Biochemist: An arginine sits on a strand at this site on the ribonuclease P protein component from Planctomycetota, with lysine-rich stretches around it. We have an antibody Fv to set against that surface.

The target sequence is: MNDTIHTNTSLKKEQRLRKRKDFEKVFEEGTVFRCKNLNAYVLPNSLDFSRIGLVTGKKVGHAVERNRIRRLLRECFRLNKALLGPGLDVVLVAKKGFPTTFSGAEEEFKRLIGRLKIQRKSG

The starting Fv is: VH: EVQLQQSGAELVKPGASVKLSCKASGYTDDSYEIYWVKQRPGQGPEWIGEIDFEFGFKKFNEKFKSKATLTVDKSSSTAYIQLSSLTSEDSAVYYCSSSDQDDPSSDAFHYWGQGTTLTVSS VL: DVVMTQTPKFLLVSAGDRVTITCKASQSVYEELAWYQQKPGQSPKLLIYYTSTRHTGVPDRFTGSGYGTDFTFTISAVQAEDLAVYFCQQGPITPMTFGGGTKLEIK

Modelled complex:
Amino acid sequence: MNDTIHTNTSLKKEQRLRKRKDFEKVFEEGTVFRCKNLNAYVLPNSLDFSRIGLVTGKKVGHAVERNRIRRLLRECFRLNKALLGPGLDVVLVAKKGFPTTFSGAEEEFKRLIGRLKIQRKSG
Amino acid sequence: EVQLQQSGAELVKPGASVKLSCKASGYTDDSYEIYWVKQRPGQGPEWIGEIDFEFGFKKFNEKFKSKATLTVDKSSSTAYIQLSSLTSEDSAVYYCSSSDQDDPSSDAFHYWGQGTTLTVSS
Amino acid sequence: DVVMTQTPKFLLVSAGDRVTITCKASQSVYEELAWYQQKPGQSPKLLIYYTSTRHTGVPDRFTGSGYGTDFTFTISAVQAEDLAVYFCQQGPITPMTFGGGTKLEIK
Repeated sequence: MNDTIHTNTSLKKEQRLRKRKDFEKVFEEGTVFRCKNLNAYVLPNSLDFSRIGLVTGKKVGHAVERNRIRRLLRECFRLNKALLGPGLDVVLVAKKGFPTTFSGAEEEFKRLIGRLKIQRKSG
Repeated sequence: EVQLQQSGAELVKPGASVKLSCKASGYTDDSYEIYWVKQRPGQGPEWIGEIDFEFGFKKFNEKFKSKATLTVDKSSSTAYIQLSSLTSEDSAVYYCSSSDQDDPSSDAFHYWGQGTTLTVSS
Repeated sequence: DVVMTQTPKFLLVSAGDRVTITCKASQSVYEELAWYQQKPGQSPKLLIYYTSTRHTGVPDRFTGSGYGTDFTFTISAVQAEDLAVYFCQQGPITPMTFGGGTKLEIK
């Protein structure tokens, strides 16, 4: 019973995109999913898990705001990665006006996942 | 306040390459995208691709991936498109366009340069 | 690619008329649709984005609506300076694509 309740909400180091070359590949070859305050660039990988990269440019705010948004997006990914599923390299690009509250950020993140799931079924 | 100034008209021969420029002003920093658009007479615009000024990441319409090369020069706030192996099908007006730093729906083409007419003629 | 089909291709109307232009997407583009005006010899100019949000400085006679695949652009009372070609554009699905345009003439 306890084993079936276990959800893997941790974000391991290997589940993060860090190399510029990996970001460039996802931007160039990936499919883009655009929402009001958040874009996702998505490229299939050959792994048993998905990886996340985060881009928070200067247009989303000063360094403090950008750090907060990155933390919110990591938390959204960590708590919702089962909904995303395995086998994807995902680069999230925050846009100006991205929420600085968790509830707002999660709403945007789940909207993005919904669009991604619709297109993933189609293709 | 945002202004995009494009380079002048070009008349080139088939098989040549050409490099067109787009100088951006009125932004407070380099946190914006430059889009490139092709428009032939009597037709709708066609998105060629985009380049992020801050990070240099690029995205192309697959139709143009082998035709176009996108670069930026941060020090001059200038984006470039190089078009290679020109044919008469490349004759068009080429626009640069850019995102709005203050609008969350910046995936629209908020600002437009005046356009550069490219004529490929033997 | 997402095909954006605009109708009609051409309109000849009188000043003060209501104009309606439709744009149909070959697949859902959600609410991420924009409308542009291109006057003769000029660059396109953004009028409406996010389906119904007017860009700064755009008169309120220009409106947009829709969701998914069916979108409508309306000029409530056409003025002489509205002579232009109008385009729709979808953003969320790469490649970003434009409609073929609607030429509006005023007699």

Structural biologist: Numbering runs sequentially along each chain, and each variant is compared with the parent, the best design so far. All structures and effects come from prediction and may not reflect real binding.

Biochemist: Tell me if F to L at position 57 of VH, with T to K at position 94 of VL, compromises binding.

Structural biologist: Yes, severely, in the prediction. VH F57 in CDR-H2 lies against the target's helical R20, F23, E24 and F27, while VL T94 grazes target V32. The variant has no reliable pose. Losing the ring or adding positive charge could each be responsible.

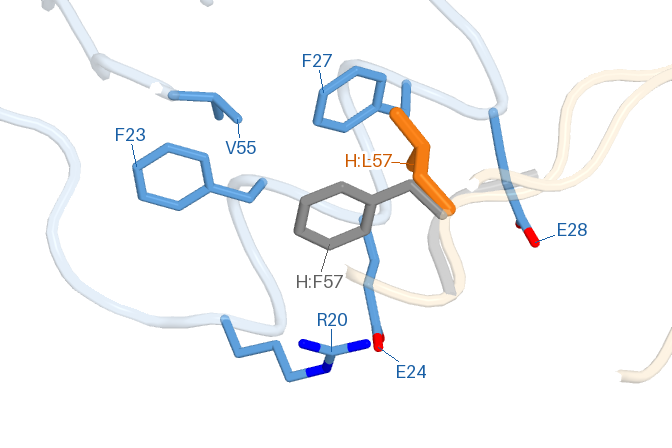
VH F to L at position 57, overlaid on the parent's pose near target F23 and F27, with the old side chain gray, the new orange and target residues blue. The close-ups each come from a single predicted structure, whose polar contacts are dashed; the text follows the consensus of the predictions, so the two can differ.

Biochemist: Does D to Y at position 29 of VH, with Y to R at position 30 of VL, weaken binding?

Structural biologist: Yes, predicted binding falls sharply. VH D29 only brushes target K58, but VL Y30 rests on target R115. An arginine there might be repelled, though the paired mutations leave the cause open.

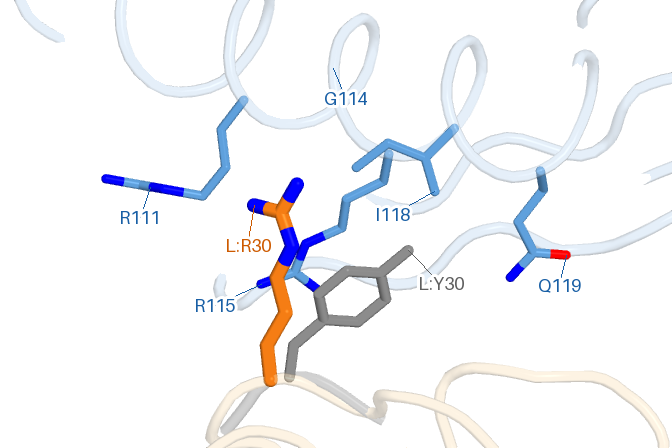
VL Y to R at position 30, overlaid on the parent's pose near target R115.

Biochemist: Does S to N at position 31 of VH undermine what the parent already does well?

Structural biologist: Yes, badly, as modelled. This CDR-H1 serine packs against target K59 and hydrogen-bonds to its backbone. Asparagine may be too bulky so close to the main chain.

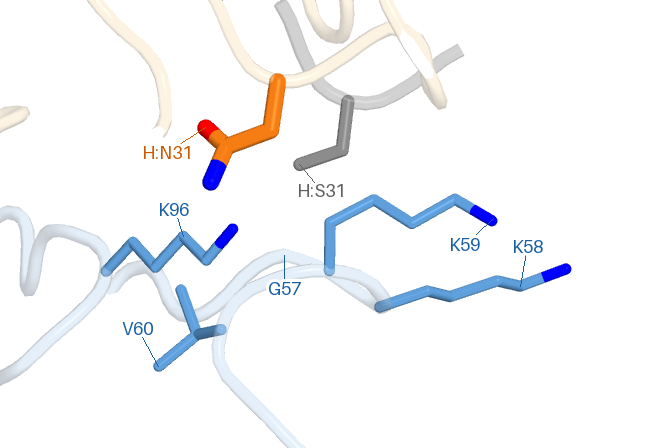
VH S to N at position 31, beside target K58 and K59.

Biochemist: Tell me if K to I at position 59 of VH compromises binding.

Structural biologist: Yes, the predicted binding is weaker. The lysine hydrogen-bonds to the backbone of target G30, which isoleucine's side chain cannot do, and the placement becomes uncertain.

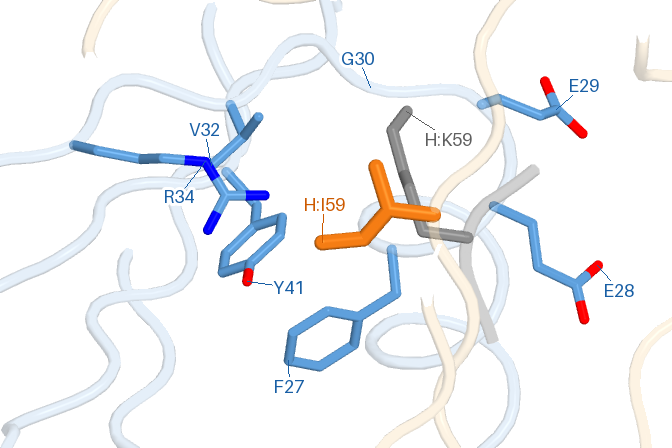
VH K to I at position 59, near target G30 and V32.

Biochemist: Does M to W at position 96 of VL weaken binding?

Structural biologist: No, it is predicted to strengthen it. Methionine in CDR-L3 hardly reaches target R34, the strand arginine, whereas tryptophan packs against both R34 and V32. Its broad ring probably suits the flat arginine group and the nonpolar valine. VH K59 and VL T94 also settle against V32. This becomes the parent.

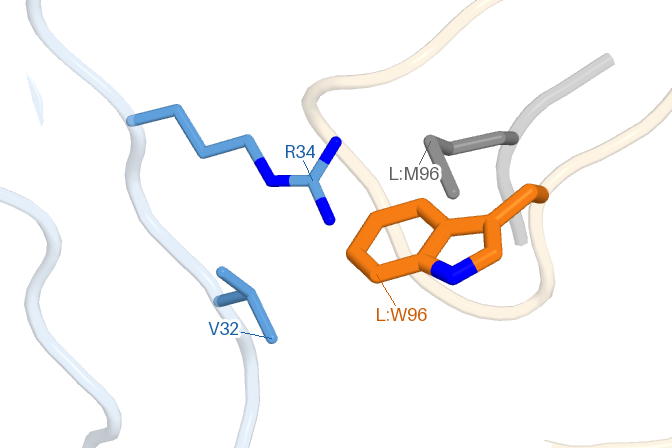
VL M to W at position 96, beside target V32 and R34.

Biochemist: Does E to F at position 54 of VH, with G to R at position 91 of VL, undermine the new parent?

Structural biologist: Yes, the expected loss is large. VH E54 lies along target G57 and K58, hydrogen-bonding to the K58 backbone, and the backbone of VL G91 bonds to target R34. One mutation removes an acid near lysine and the other puts arginine near arginine; either could hurt.

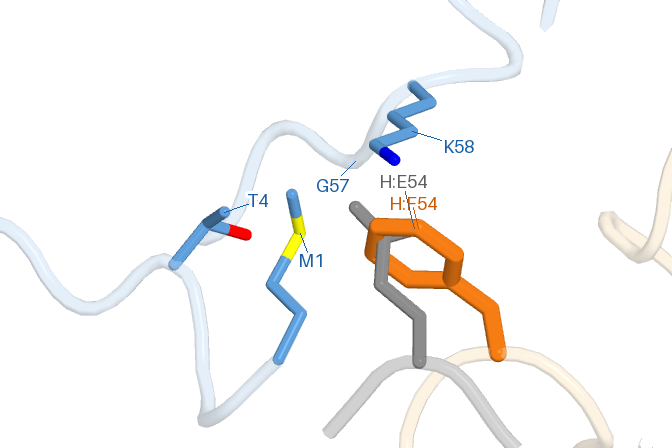
VH E to F at position 54, near target G57 and K58.

Biochemist: Tell me if G to F at position 56 and K to L at position 59, both in VH, compromise binding.

Structural biologist: Yes, heavily, by prediction. VH G56 skims target R20. VH K59 now bonds to the backbone of target F27 and G30 and packs against V32 and Y41. Leucine, like isoleucine, lacks the amine, though the added ring may also contribute.

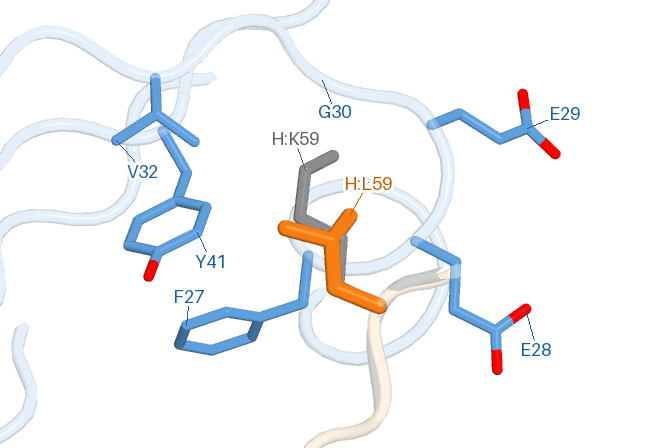
VH K to L at position 59, overlaid on the parent's pose near target F27, G30 and Y41.

Biochemist: Does Y to Q at position 30 of VL, with E to Y at position 32 of VL, weaken binding?

Structural biologist: Yes, it is computed to be far weaker. Both CDR-L1 residues engage target R115, Y30 by packing and E32 by a salt bridge. Both are replaced at once, so their roles can't be separated.

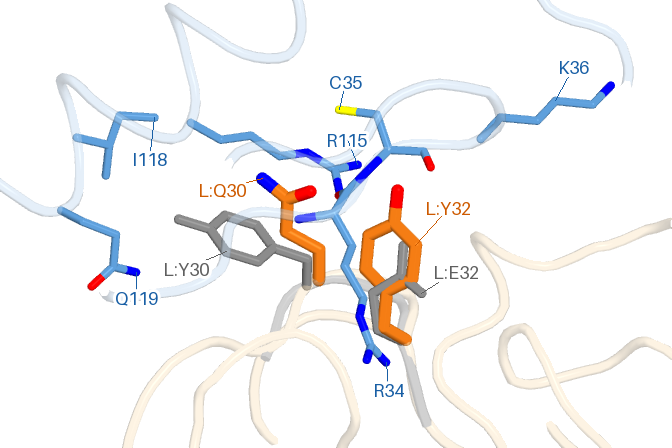
VL Y to Q at position 30 and E to Y at position 32, overlaid on the parent's pose near target R115.

Biochemist: Does Q to D at position 101 of VH, with G to S at position 91 of VL, undermine the parent's hold?

Structural biologist: Yes, markedly, in the model. VH Q101 makes only glancing contact with target K59 and K96, where an acid might seem welcome. Perhaps VL position 91, bonded to target R34, needs glycine's small size, but the contacts don't settle it.

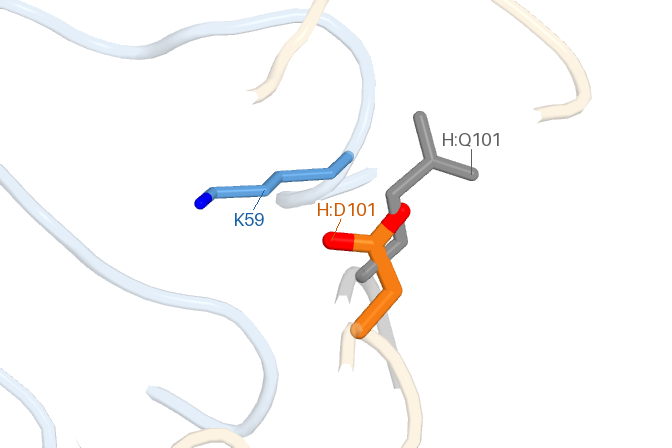
VH Q to D at position 101, near target K59.

Biochemist: Tell me if P to Q at position 104 of VH compromises binding.

Structural biologist: Yes, a steep drop is predicted. The proline packs against target K96 and may also hold CDR-H3 in shape. With glutamine, no dependable pose emerges.

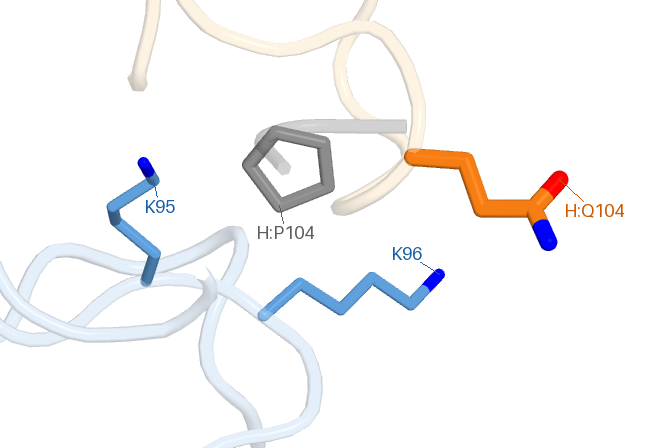
VH P to Q at position 104, overlaid on the parent's pose near target K95 and K96.

Biochemist: Does F to V at position 57 of VH weaken binding?

Structural biologist: Yes, greatly, as predicted. This time the position changes alone. Valine is hydrophobic but probably too short to cover the target helix from R20 to F27 as the ring does.

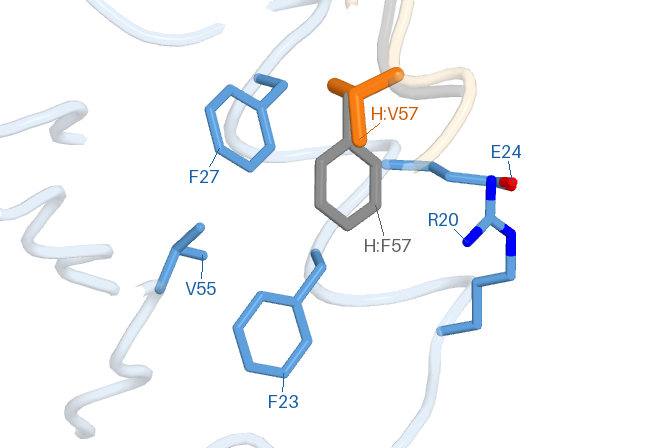
VH F to V at position 57, overlaid on the parent's pose near target R20, F23 and F27.

Biochemist: Do E to Q at position 54 and P to A at position 104, both in VH, undermine what works in the parent?

Structural biologist: Yes, modelled binding is much poorer. Glutamine keeps the shape of VH E54 but not its charge near target K58, and alanine removes the proline ring from target K96. Either might matter.

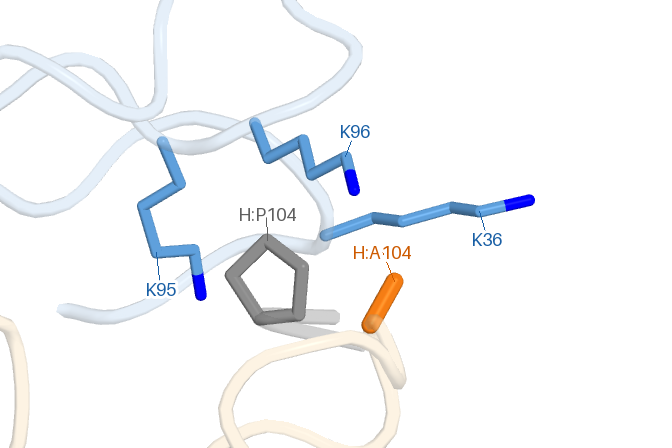
VH P to A at position 104, near target K95 and K96.

Biochemist: Tell me if S to V at position 31 and F to Y at position 57, both in VH, compromise binding.

Structural biologist: Yes, the predicted penalty is large. Valine lacks the hydroxyl of VH S31, which in this parent bonds to the backbone of target K58 and K59. Tyrosine adds a hydroxyl against the helix. Neither is tested alone.

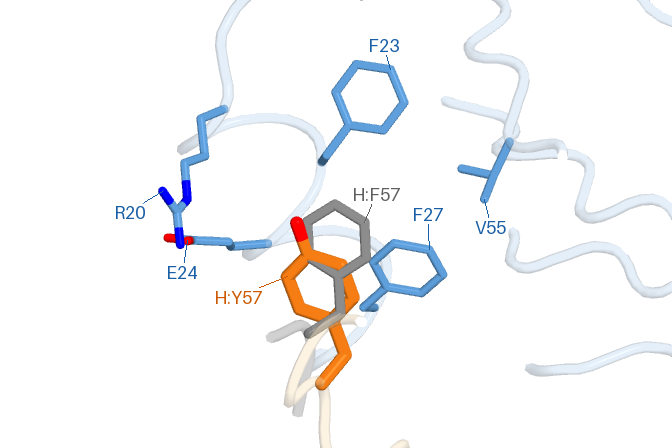
VH F to Y at position 57, beside target F23, E24 and F27.

Biochemist: Does E to Q at position 31 of VL weaken binding?

Structural biologist: Yes, it is expected to be far weaker. VL E31 forms a salt bridge with target R115. Glutamine is almost the same size, so the lost charge is the likely cause.

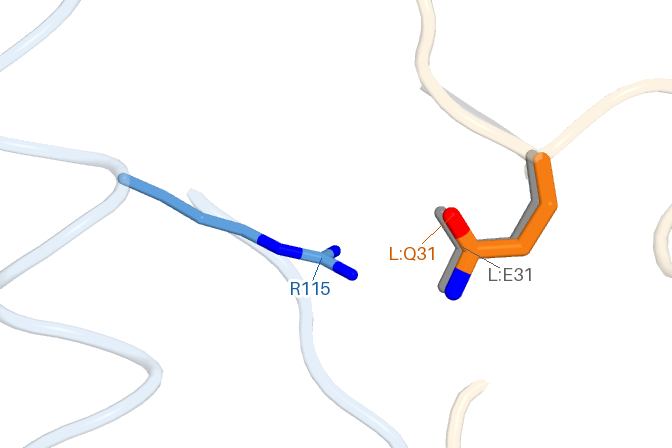
VL E to Q at position 31, overlaid on the parent's pose near target R115.

Biochemist: Does D to F at position 107 of VH, with W to Y at position 96 of VL, undermine the parent?

Structural biologist: Yes, seriously, in the prediction. VH D107 forms salt bridges with target R34 and K95 and hydrogen-bonds to N39, none of which a phenyl ring can do. The VL ring against target V32 and R34 also shrinks, so the blame may be shared.

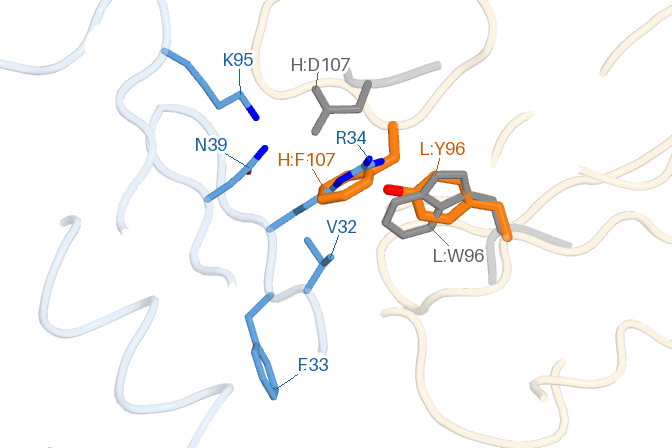
VH D to F at position 107 and VL W to Y at position 96, near target V32, R34 and K95.

Biochemist: Tell me if Y to F at position 30 of VL compromises binding.

Structural biologist: It doesn't; predicted binding improves. The ring stays on target R115 and now also meets Q119. Without the hydroxyl, it may sit more comfortably along that helix. The mutation joins VL W96 in the parent.

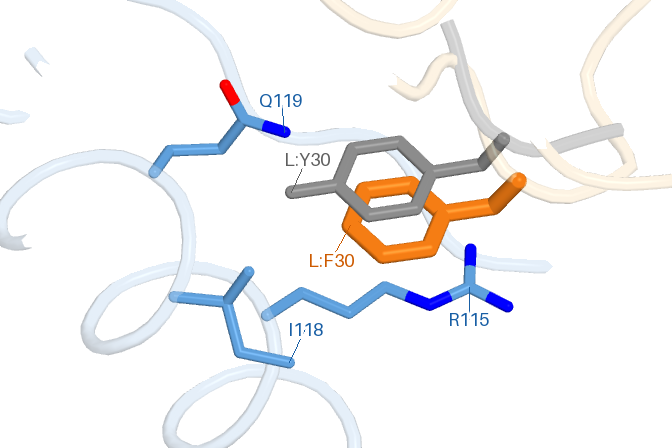
VL Y to F at position 30, beside target R115 and Q119.

Biochemist: Does P to F at position 92 of VL, with T to S at position 94 of VL, weaken binding?

Structural biologist: No, it is predicted to strengthen it greatly. VL P92 only skirts the target strand. F92 packs against target F33, R115 and Q119 and makes a backbone-to-backbone hydrogen bond with R34, plausibly because it has the amide hydrogen proline lacks. VL S94 keeps threonine's packing on target V32 and adds hydrogen bonds to its backbone, one from its own backbone. VL I93 gains target T31 and F33.

Some contacts go: VL E32's salt bridge to target R115, VH S31's bond to target K59, and VH K59's bond to target F27. Both mutations are kept, and the credit can't be divided.

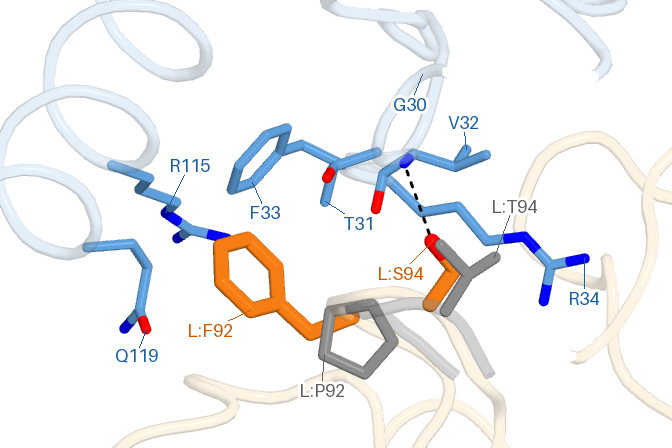
VL P to F at position 92 and T to S at position 94, beside target V32, F33 and R34.

Biochemist: Which design comes out best overall?

Structural biologist: That one, with VL F30, F92, S94 and W96 and an unchanged VH. Its pose is confident and its predicted binding far better than at the start.

Its sequence is: VH: EVQLQQSGAELVKPGASVKLSCKASGYTDDSYEIYWVKQRPGQGPEWIGEIDFEFGFKKFNEKFKSKATLTVDKSSSTAYIQLSSLTSEDSAVYYCSSSDQDDPSSDAFHYWGQGTTLTVSS VL: DVVMTQTPKFLLVSAGDRVTITCKASQSVFEELAWYQQKPGQSPKLLIYYTSTRHTGVPDRFTGSGYGTDFTFTISAVQAEDLAVYFCQQGFISPWTFGGGTKLEIK

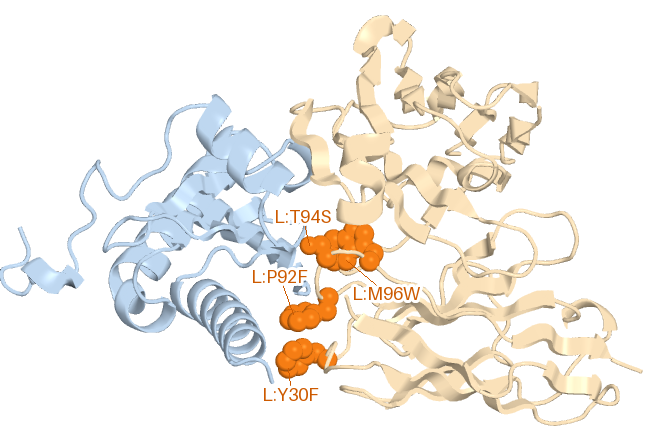
The final complex, with the target pale blue, the Fv pale orange and the mutated side chains as orange spheres.

Biochemist: So what does this target want from a binder?

Structural biologist: The predictions favor acids facing its basic residues: VH D30 at K58, VH E33 at K59, VH D102 at K96, VH D107 at R34 and K95, and VL E31 at R115. They favor aromatic rings at VH F57 on the helix around target F23, VL F30 on R115, VL F92 on F33 and VL W96 on V32 and R34. They also favor CDR-L3 pairing its backbone with the target strand through F92 and S94.

Keep the small VH S31, the amine of VH K59 and the ring of VH P104. Avoid neutralizing VL E31 or shrinking VH F57. Replacing VH E54, VH D107 or VL G91, or adding positive charge, also looks unfavorable, though that evidence comes only from paired mutations.